# Shaping a minibinder for the methyltransferase UbiE

The target was UbiE from Rhodopseudomonas palustris, a C-methyltransferase of ubiquinone and menaquinone biosynthesis.

Target sequence: MTEPGETTHFGYRDVPLDEKQTLVNDVFHSVAGRYDLMNDLMSGGMHRLWKDVMITTLNPPRDDTPFRLLDVAGGTGDISFRAAKASGAGFHSTVCDINTDMLEVGRQRAVERNLDDKVDFVEGNAESLQFDDRSFDAYTIAFGIRNVPRIDLALKEAYRVLKPGSRFLCLEFSSVDVPGLSKLYDLFSFKVIPEIGRVVTGDADSYQYLVESIRKFPKPYDFAEMMRDAGFARANWQVMSGGIVALHSGWRL

The site was largely helical and hydrophobic. One side was formed by target residues L37 to V53, the other by P179 to V200, with a strand-and-loop segment around S241 alongside. The starting minibinder had 94 residues and met this surface mainly through its helices 4 and 5.

Starting binder: DLKKELKKYFEDEDDPEFAKYMKELFKALEKGDFEKFFEVFAEYLIEYEGVDPKYAKEIVEVLKKVLKKLSPEERKDFLLFIIYLLFMEHVERR

This is the structural model for those sequences.
Amino acid sequence: MTEPGETTHFGYRDVPLDEKQTLVNDVFHSVAGRYDLMNDLMSGGMHRLWKDVMITTLNPPRDDTPFRLLDVAGGTGDISFRAAKASGAGFHSTVCDINTDMLEVGRQRAVERNLDDKVDFVEGNAESLQFDDRSFDAYTIAFGIRNVPRIDLALKEAYRVLKPGSRFLCLEFSSVDVPGLSKLYDLFSFKVIPEIGRVVTGDADSYQYLVESIRKFPKPYDFAEMMRDAGFARANWQVMSGGIVALHSGWRL
Amino acid sequence: DLKKELKKYFEDEDDPEFAKYMKELFKALEKGDFEKFFEVFAEYLIEYEGVDPKYAKEIVEVLKKVLKKLSPEERKDFLLFIIYLLFMEHVERR
Repeated sequence: MTEPGETTHFGYRDVPLDEKQTLVNDVFHSVAGRYDLMNDLMSGGMHRLWKDVMITTLNPPRDDTPFRLLDVAGGTGDISFRAAKASGAGFHSTVCDINTDMLEVGRQRAVERNLDDKVDFVEGNAESLQFDDRSFDAYTIAFGIRNVPRIDLALKEAYRVLKPGSRFLCLEFSSVDVPGLSKLYDLFSFKVIPEIGRVVTGDADSYQYLVESIRKFPKPYDFAEMMRDAGFARANWQVMSGGIVALHSGWRL
Repeated sequence: DLKKELKKYFEDEDDPEFAKYMKELFKALEKGDFEKFFEVFAEYLIEYEGVDPKYAKEIVEVLKKVLKKLSPEERKDFLLFIIYLLFMEHVERR
């Protein structure tokens, strides 16, 4: 019926770690380590390259110019830390996510990297953000928007919180149209990813949901129309890796 | 087909070390020698990509467990997709 993982908070049995689910302990020891391994396995390590393209496109100021980033669904802060390293002294980012465990990992990482004065972490919902109108110089969302129940509301909130002249960037899995590649990507998506999830985290169902959300996500043309409906100008996109991922861009002018 | 296109790219590849690894992976795939495939893949991760050897071993062990859950035809498709991801990472890094 339901199969919660032994390391999850639901249905937990008392299993001594020394008799181990050796897989869990041998693979990684922390929530952060499990996320990194899953990202690498799901993308063949390419998520780092895609995120680097996002930061290059963001192109934050390298001088003392104030620049406030809102990093929505930012999790443990990877985009914000990358942006901070690419930025000058005026940079600040707010990571906003609904997952408080990931936010706490992010706060710890910020301290460890001496970035806690440049990056902060708040709980929040993309569909209804707690921030004032016209508060941010940029809005990024990486591998998170597919999980938002009402994407149109999230896009309107992204528009609302951005200053005029500011940019929206969205990095998200997309669709593959190349026939030979699409067959392999379907196998990877529907059989391999859930099984990786089972082996690494004990939770195949969350990864089956992830795959389904990727397939339901609007194609780039349709997403650009949704962005225009929310008010963004110059909505466009750049596909990467044969269409596996797209970087979407729009401006509040 | 995708297999032929990838082989063409590897024959024209300017990086001889990358090309060598891709050719060895294809050879193991075509022979159905999955043990050799993952041996070469681990070596690629460690020697070419500079991945920590312990982390590379963990990656390979997960993929081997996944492979065992696949049909024989699916196993070849899975390994071909791995080669595709390595190729795309190589091309997009440049």

All structures here were computed, and every effect on binding came from a calculation rather than an experiment. Each step introduced mutations into the reference, meaning the best design up to that point, and was compared with it.

## The charged rim and the end of helix 5

Step 1 combined E58->K and D77->R and was predicted to be very harmful. In the reference, binder E58 lay against target V27, while binder D77 touched target L184 and formed a salt bridge with K183. The variant could not be placed reliably, so its contacts were unknown. Arginine would have turned the attraction to K183 into repulsion, a plausible cause, though either charge reversal could have contributed. The starting design remained the reference.

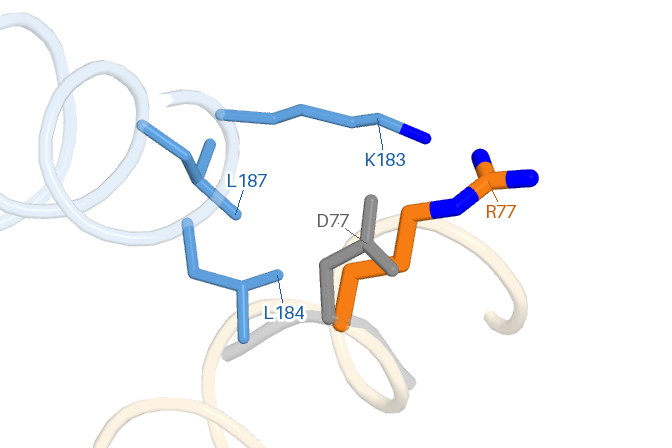
D77->R overlaid on the earlier pose near target K183, L184 and L187, with the old side chain gray, the new one orange and target residues blue. Only one of the repeated predictions is pictured each time, with dashes for its possible hydrogen bonds; the text follows the consensus of the predictions, so the two can differ.

In step 2, E24->M, M88->A and E89->H together outperformed the reference in silico. Binder position 24 had no consistent contact with the target before or after. Alanine at 88 kept the methionine's contact with target M46 but gave up S241, and histidine at 89 reached L49 as well as M46. A largely neutral ring may have suited this greasy patch better than a carboxylate, although the credit could not be divided. All three mutations were carried forward.

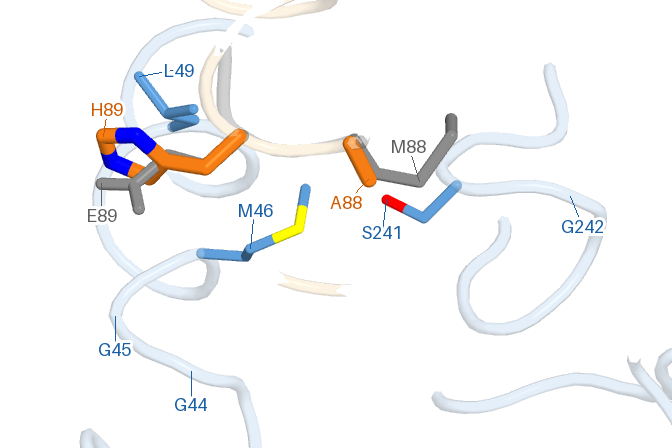
E89->H and M88->A beside target G45, M46, L49 and S241.

Step 3, E74->K with E92->P, gave a much poorer predicted binder. Binder E74 had rested on target L187 and paired with K191, and binder E92 had hydrogen-bonded to both the backbone and side chain of S241. No trustworthy pose emerged. Lysine would have faced a like charge, while proline could neither make those bonds nor continue the helix comfortably. Both were dropped.

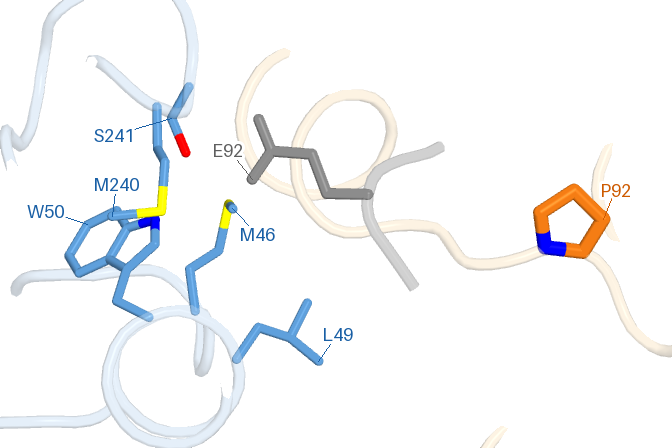
E92->P superimposed on the earlier pose, near target M46, L49, W50 and S241.

## The hydrophobic centre and its flanks

The mutations of step 4, I59->Y, E73->Y and F81->K, were expected to hurt badly. Binder I59 had contacted target L41, and binder E73 only grazed K183. Binder F81, by contrast, sat among target L181, L184, Y185, F188 and I244. Burying a lysine there seemed the likeliest problem, since a charge loses its water in such a pocket and gains no partner. With the variant's position uncertain, the tyrosines could not be cleared, and the reference stood.

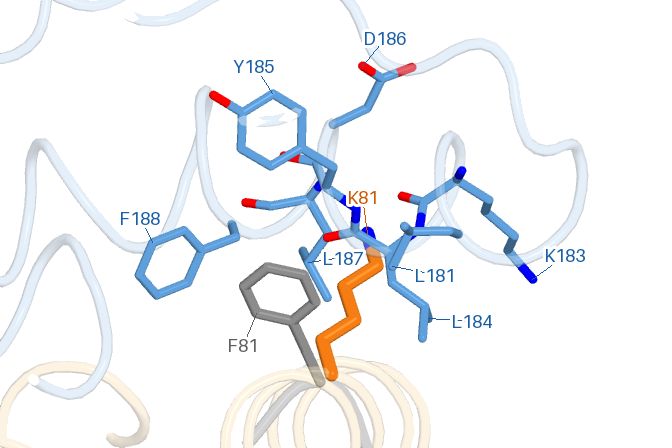
F81->K laid onto the earlier pose among target L181, L184, Y185 and F188.

Step 5 brought Y55->F, L80->Y and E92->R, and it underperformed by a wide margin in silico. Binder Y55 had leaned on target L37 and hydrogen-bonded to D40, which phenylalanine, lacking the hydroxyl, could not do. Tyrosine at 80 added bulk where leucine had met target L184, and arginine at 92 replaced the partner of S241 with a longer, oppositely charged group. The model settled on no dependable arrangement that could separate these effects, and none was kept.

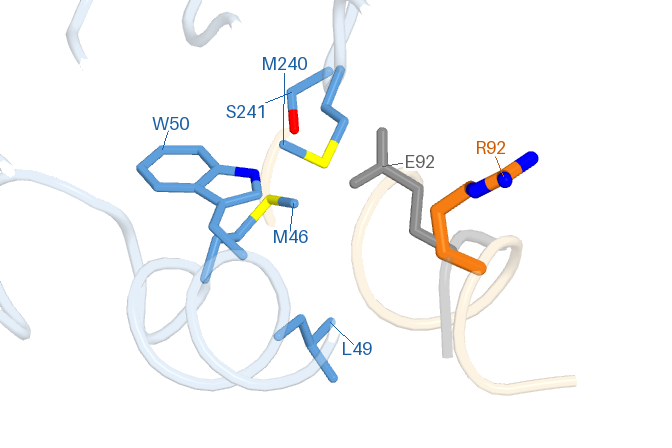
E92->R placed on the earlier pose, with target M46, L49, W50 and S241.

L2->F and L63->N, in step 6, were predicted to be helpful. Binder L2 had touched only target L181, whereas the phenylalanine spread across G180, L181 and L184. Asparagine at 63 kept just a trace of the leucine's contact with target L41, and elsewhere binder L85 picked up target S43. Wider hydrophobic cover from the ring was the natural explanation, though it was not tested alone. This pair entered the reference.

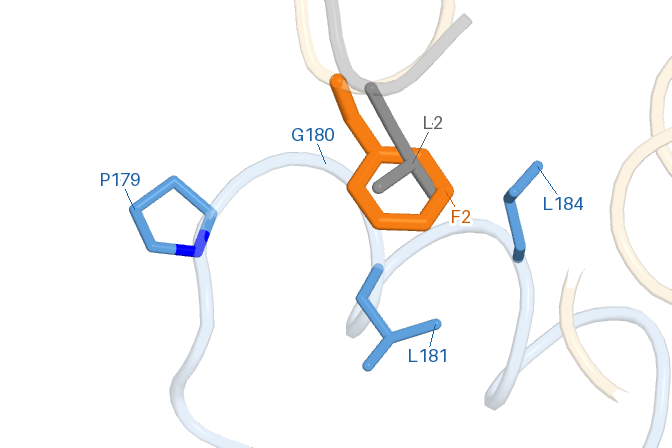
L2->F beside target P179, G180, L181 and L184.

## Both ends of helix 5 and the nearby loops

Step 7 made Y55->R, L85->Q and E92->L, a set predicted to be harmless but no improvement. Binder R55 still touched target L37, replaced the hydrogen bond to D40 with a salt bridge and bonded to the G33 backbone, but it also came near the positive R48. Glutamine at 85 kept target G44, lost S43 and bonded to the M42 backbone. Leucine at 92 exchanged the bonds to S241 for nonpolar contact with target L49 and W50. Gains and losses may have cancelled, and the reference was unchanged.

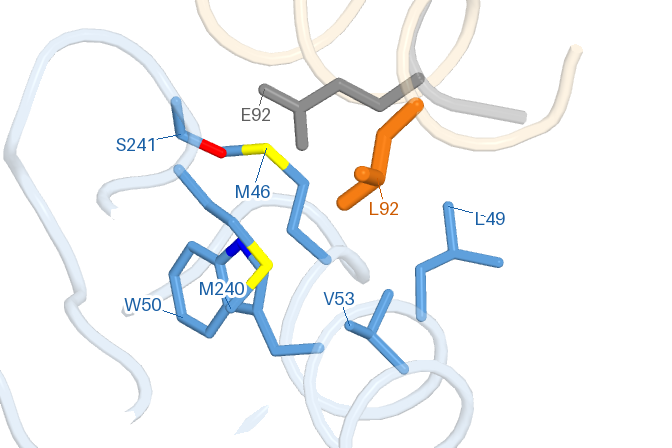
E92->L among target M46, L49, W50, V53 and S241.

A far poorer predicted binder came from L70->V and F78->Y in step 8. Binder L70, in the loop before helix 5, had only brushed target K191 and V192, while binder F78 lay against F188 and V192. The variant had no reliable binding mode. Tyrosine may have pushed a hydroxyl into a nonpolar contact, or the shorter, branched valine may have disturbed the loop. Neither was retained.

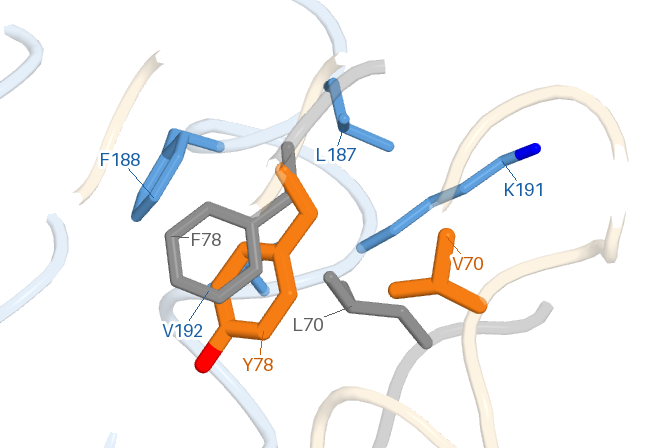
F78->Y and L70->V next to target L187, F188, K191 and V192.

Step 9 paired V51->Y with E92->L and was expected to help. Binder V51, in a loop, had made no lasting contact, and the tyrosine just reached target G45. Leucine at 92 again gave up S241, this time covering target M46, L49 and W50. Binder Y55 also gained packing against target D40, and binder L85 against F188. Burying this hydrophobic patch plausibly outweighed the lost hydrogen bonds, but the same leucine had brought no net gain in step 7, so its partners probably mattered. Both mutations joined the reference.

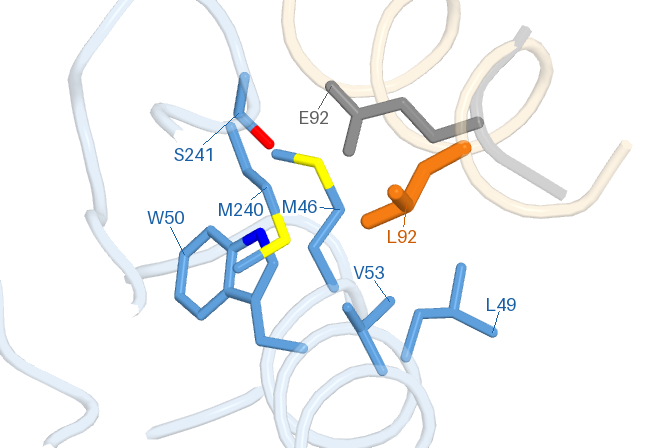
E92->L with target M46, L49, W50 and S241 around it.

In step 10, L70->W and E74->Q were predicted to be strongly harmful. Tryptophan put a large ring where binder L70 had scarcely met target K191 and V192, and glutamine removed the charge that paired binder E74 with K191. The complex could not be modelled with confidence, and the pair was discarded. As in step 3, loss of this salt bridge coincided with a steep decline, though each time another mutation came with it.

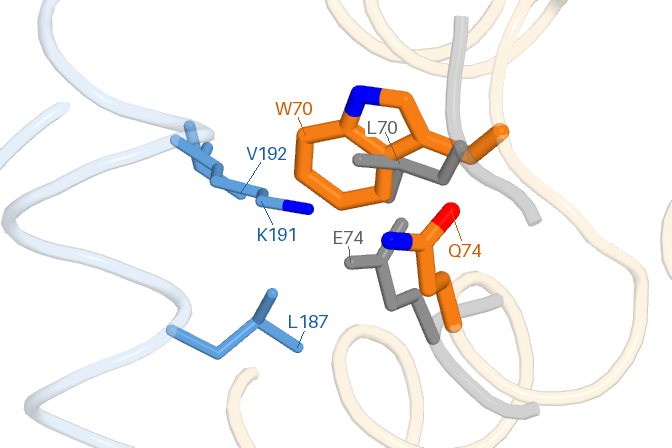
L70->W and E74->Q overlaid on the earlier pose by target L187, K191 and V192.

L70->Y with L92->F, step 11, underperformed heavily in silico. Locally both looked productive: binder Y70 settled against target K191 and bonded to its backbone, and binder F92 kept M46 and L49 while trading W50 for V53 and M240. However, binder V66 lost target V192, binder E74 lost its packing against K191, and binder Y84 lost its bond to the G242 backbone. The larger rings may have levered the binder out of its seat, and the reference kept both leucines.

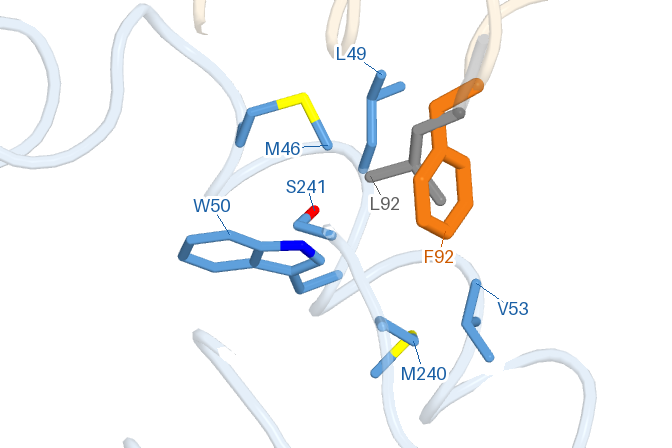
L92->F against target M46, L49, W50, V53 and M240.

## The periphery and the helical contact face

Step 12 introduced E49->Q and R93->A and was predicted to be harmless, with no appreciable gain. Binder position 49, in helix 3, had no persistent target contact as either residue. Binder position 93 only skimmed target L49, whether arginine or alanine. Neither side chain seemed to carry much of the interface, and the mutations were not adopted.

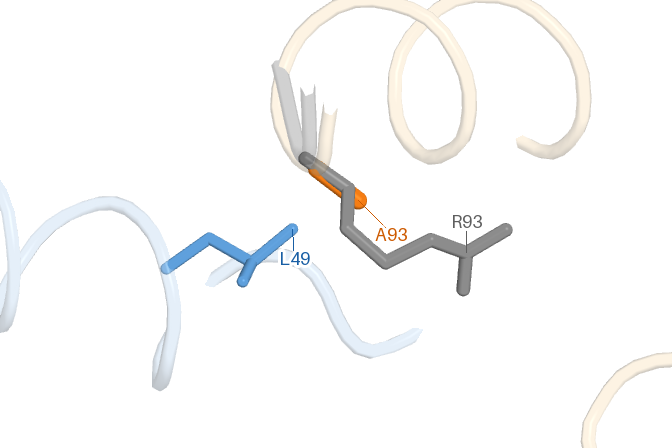
R93->A near target L49.

A88->L and H89->Y were expected to hurt severely in step 13. Leucine at binder position 88 added target S241 to its contact with M46, and tyrosine at 89 met the same G45, M46 and L49 as histidine. Meanwhile binder Y84 lost its bond to target G242, binder L85 lost F188, and binder L92 lost W50. Extra bulk probably held helix 5 away from the surface, a reading consistent with step 2, where position 88 had shrunk. The reference was retained.

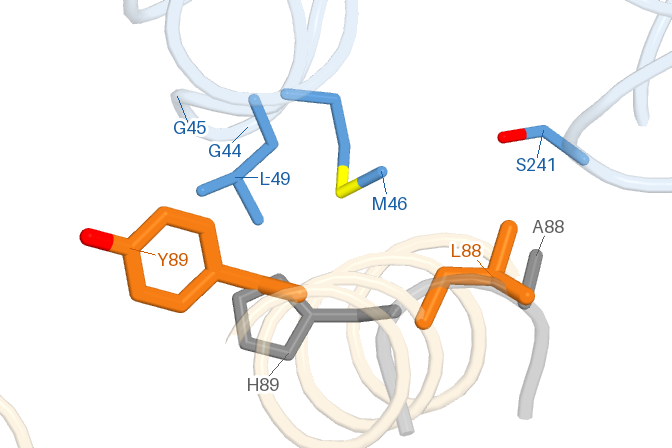
H89->Y and A88->L beside target G45, M46, L49 and S241.

Step 14, V66->H with F81->D, produced a much poorer predicted binder and was set aside. Binder V66 had fitted against target V192, E195 and I196, and binder F81 against L181, L184, Y185 and F188. No convincing pose was found. Histidine was larger and more polar than valine, and aspartate would have left the pocket underfilled and charged. Together with step 4, this suggested that position 81 tolerated neither sign of charge.

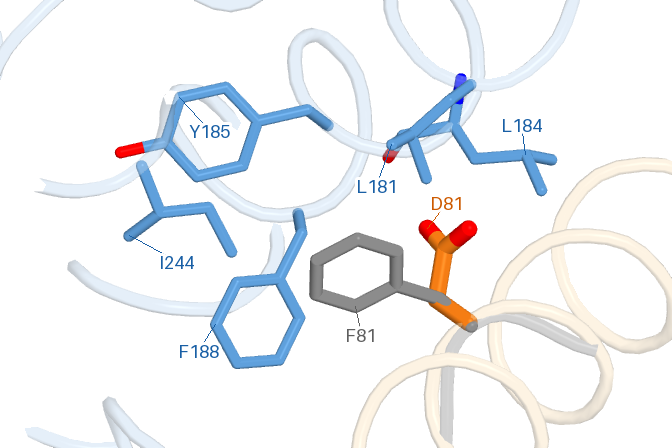
F81->D superimposed on the earlier pose among target L181, L184, Y185, F188 and I244.

## The assembled interface

The best design overall came from step 9 and carried L2->F, E24->M, V51->Y, L63->N, M88->A, E89->H and E92->L. It was a far better predicted binder than the start, with a confidently modelled interface.

Final binder: DFKKELKKYFEDEDDPEFAKYMKMLFKALEKGDFEKFFEVFAEYLIEYEGYDPKYAKEIVEVNKKVLKKLSPEERKDFLLFIIYLLFAHHVLRR

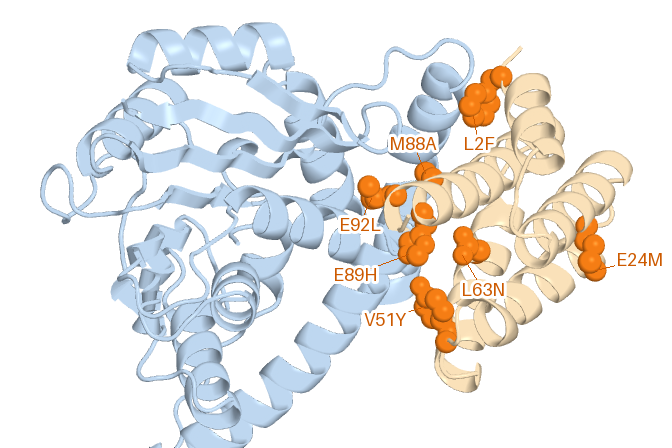
The whole final complex, with the target pale blue, the binder pale orange and side chains that differ from the start as orange spheres.

## What UbiE wants from a binder

The predictions favored a hydrophobic face on helix 5, with binder F78, F81 and L85 gathered around target F188. Binder F2 extended it over target L181 and L184, and binder V62 and V66 covered the stretch from V192 to V200. Near target M46, L49 and W50, the favored combination was a small residue at binder position 88, histidine at 89 and leucine at 92.

At the edges, the best model kept an acid at binder position 74 for target K191, a donor at 55 for D40, and binder Y84 bonded to the backbone of S241 and G242.

The predictions argued against charge at binder position 81, reversing the rim acids, replacing L70 and adding bulk at 88, 89 or 92, where new local contacts came with losses elsewhere. Because mutations always came in groups, these preferences for single positions remained inferences.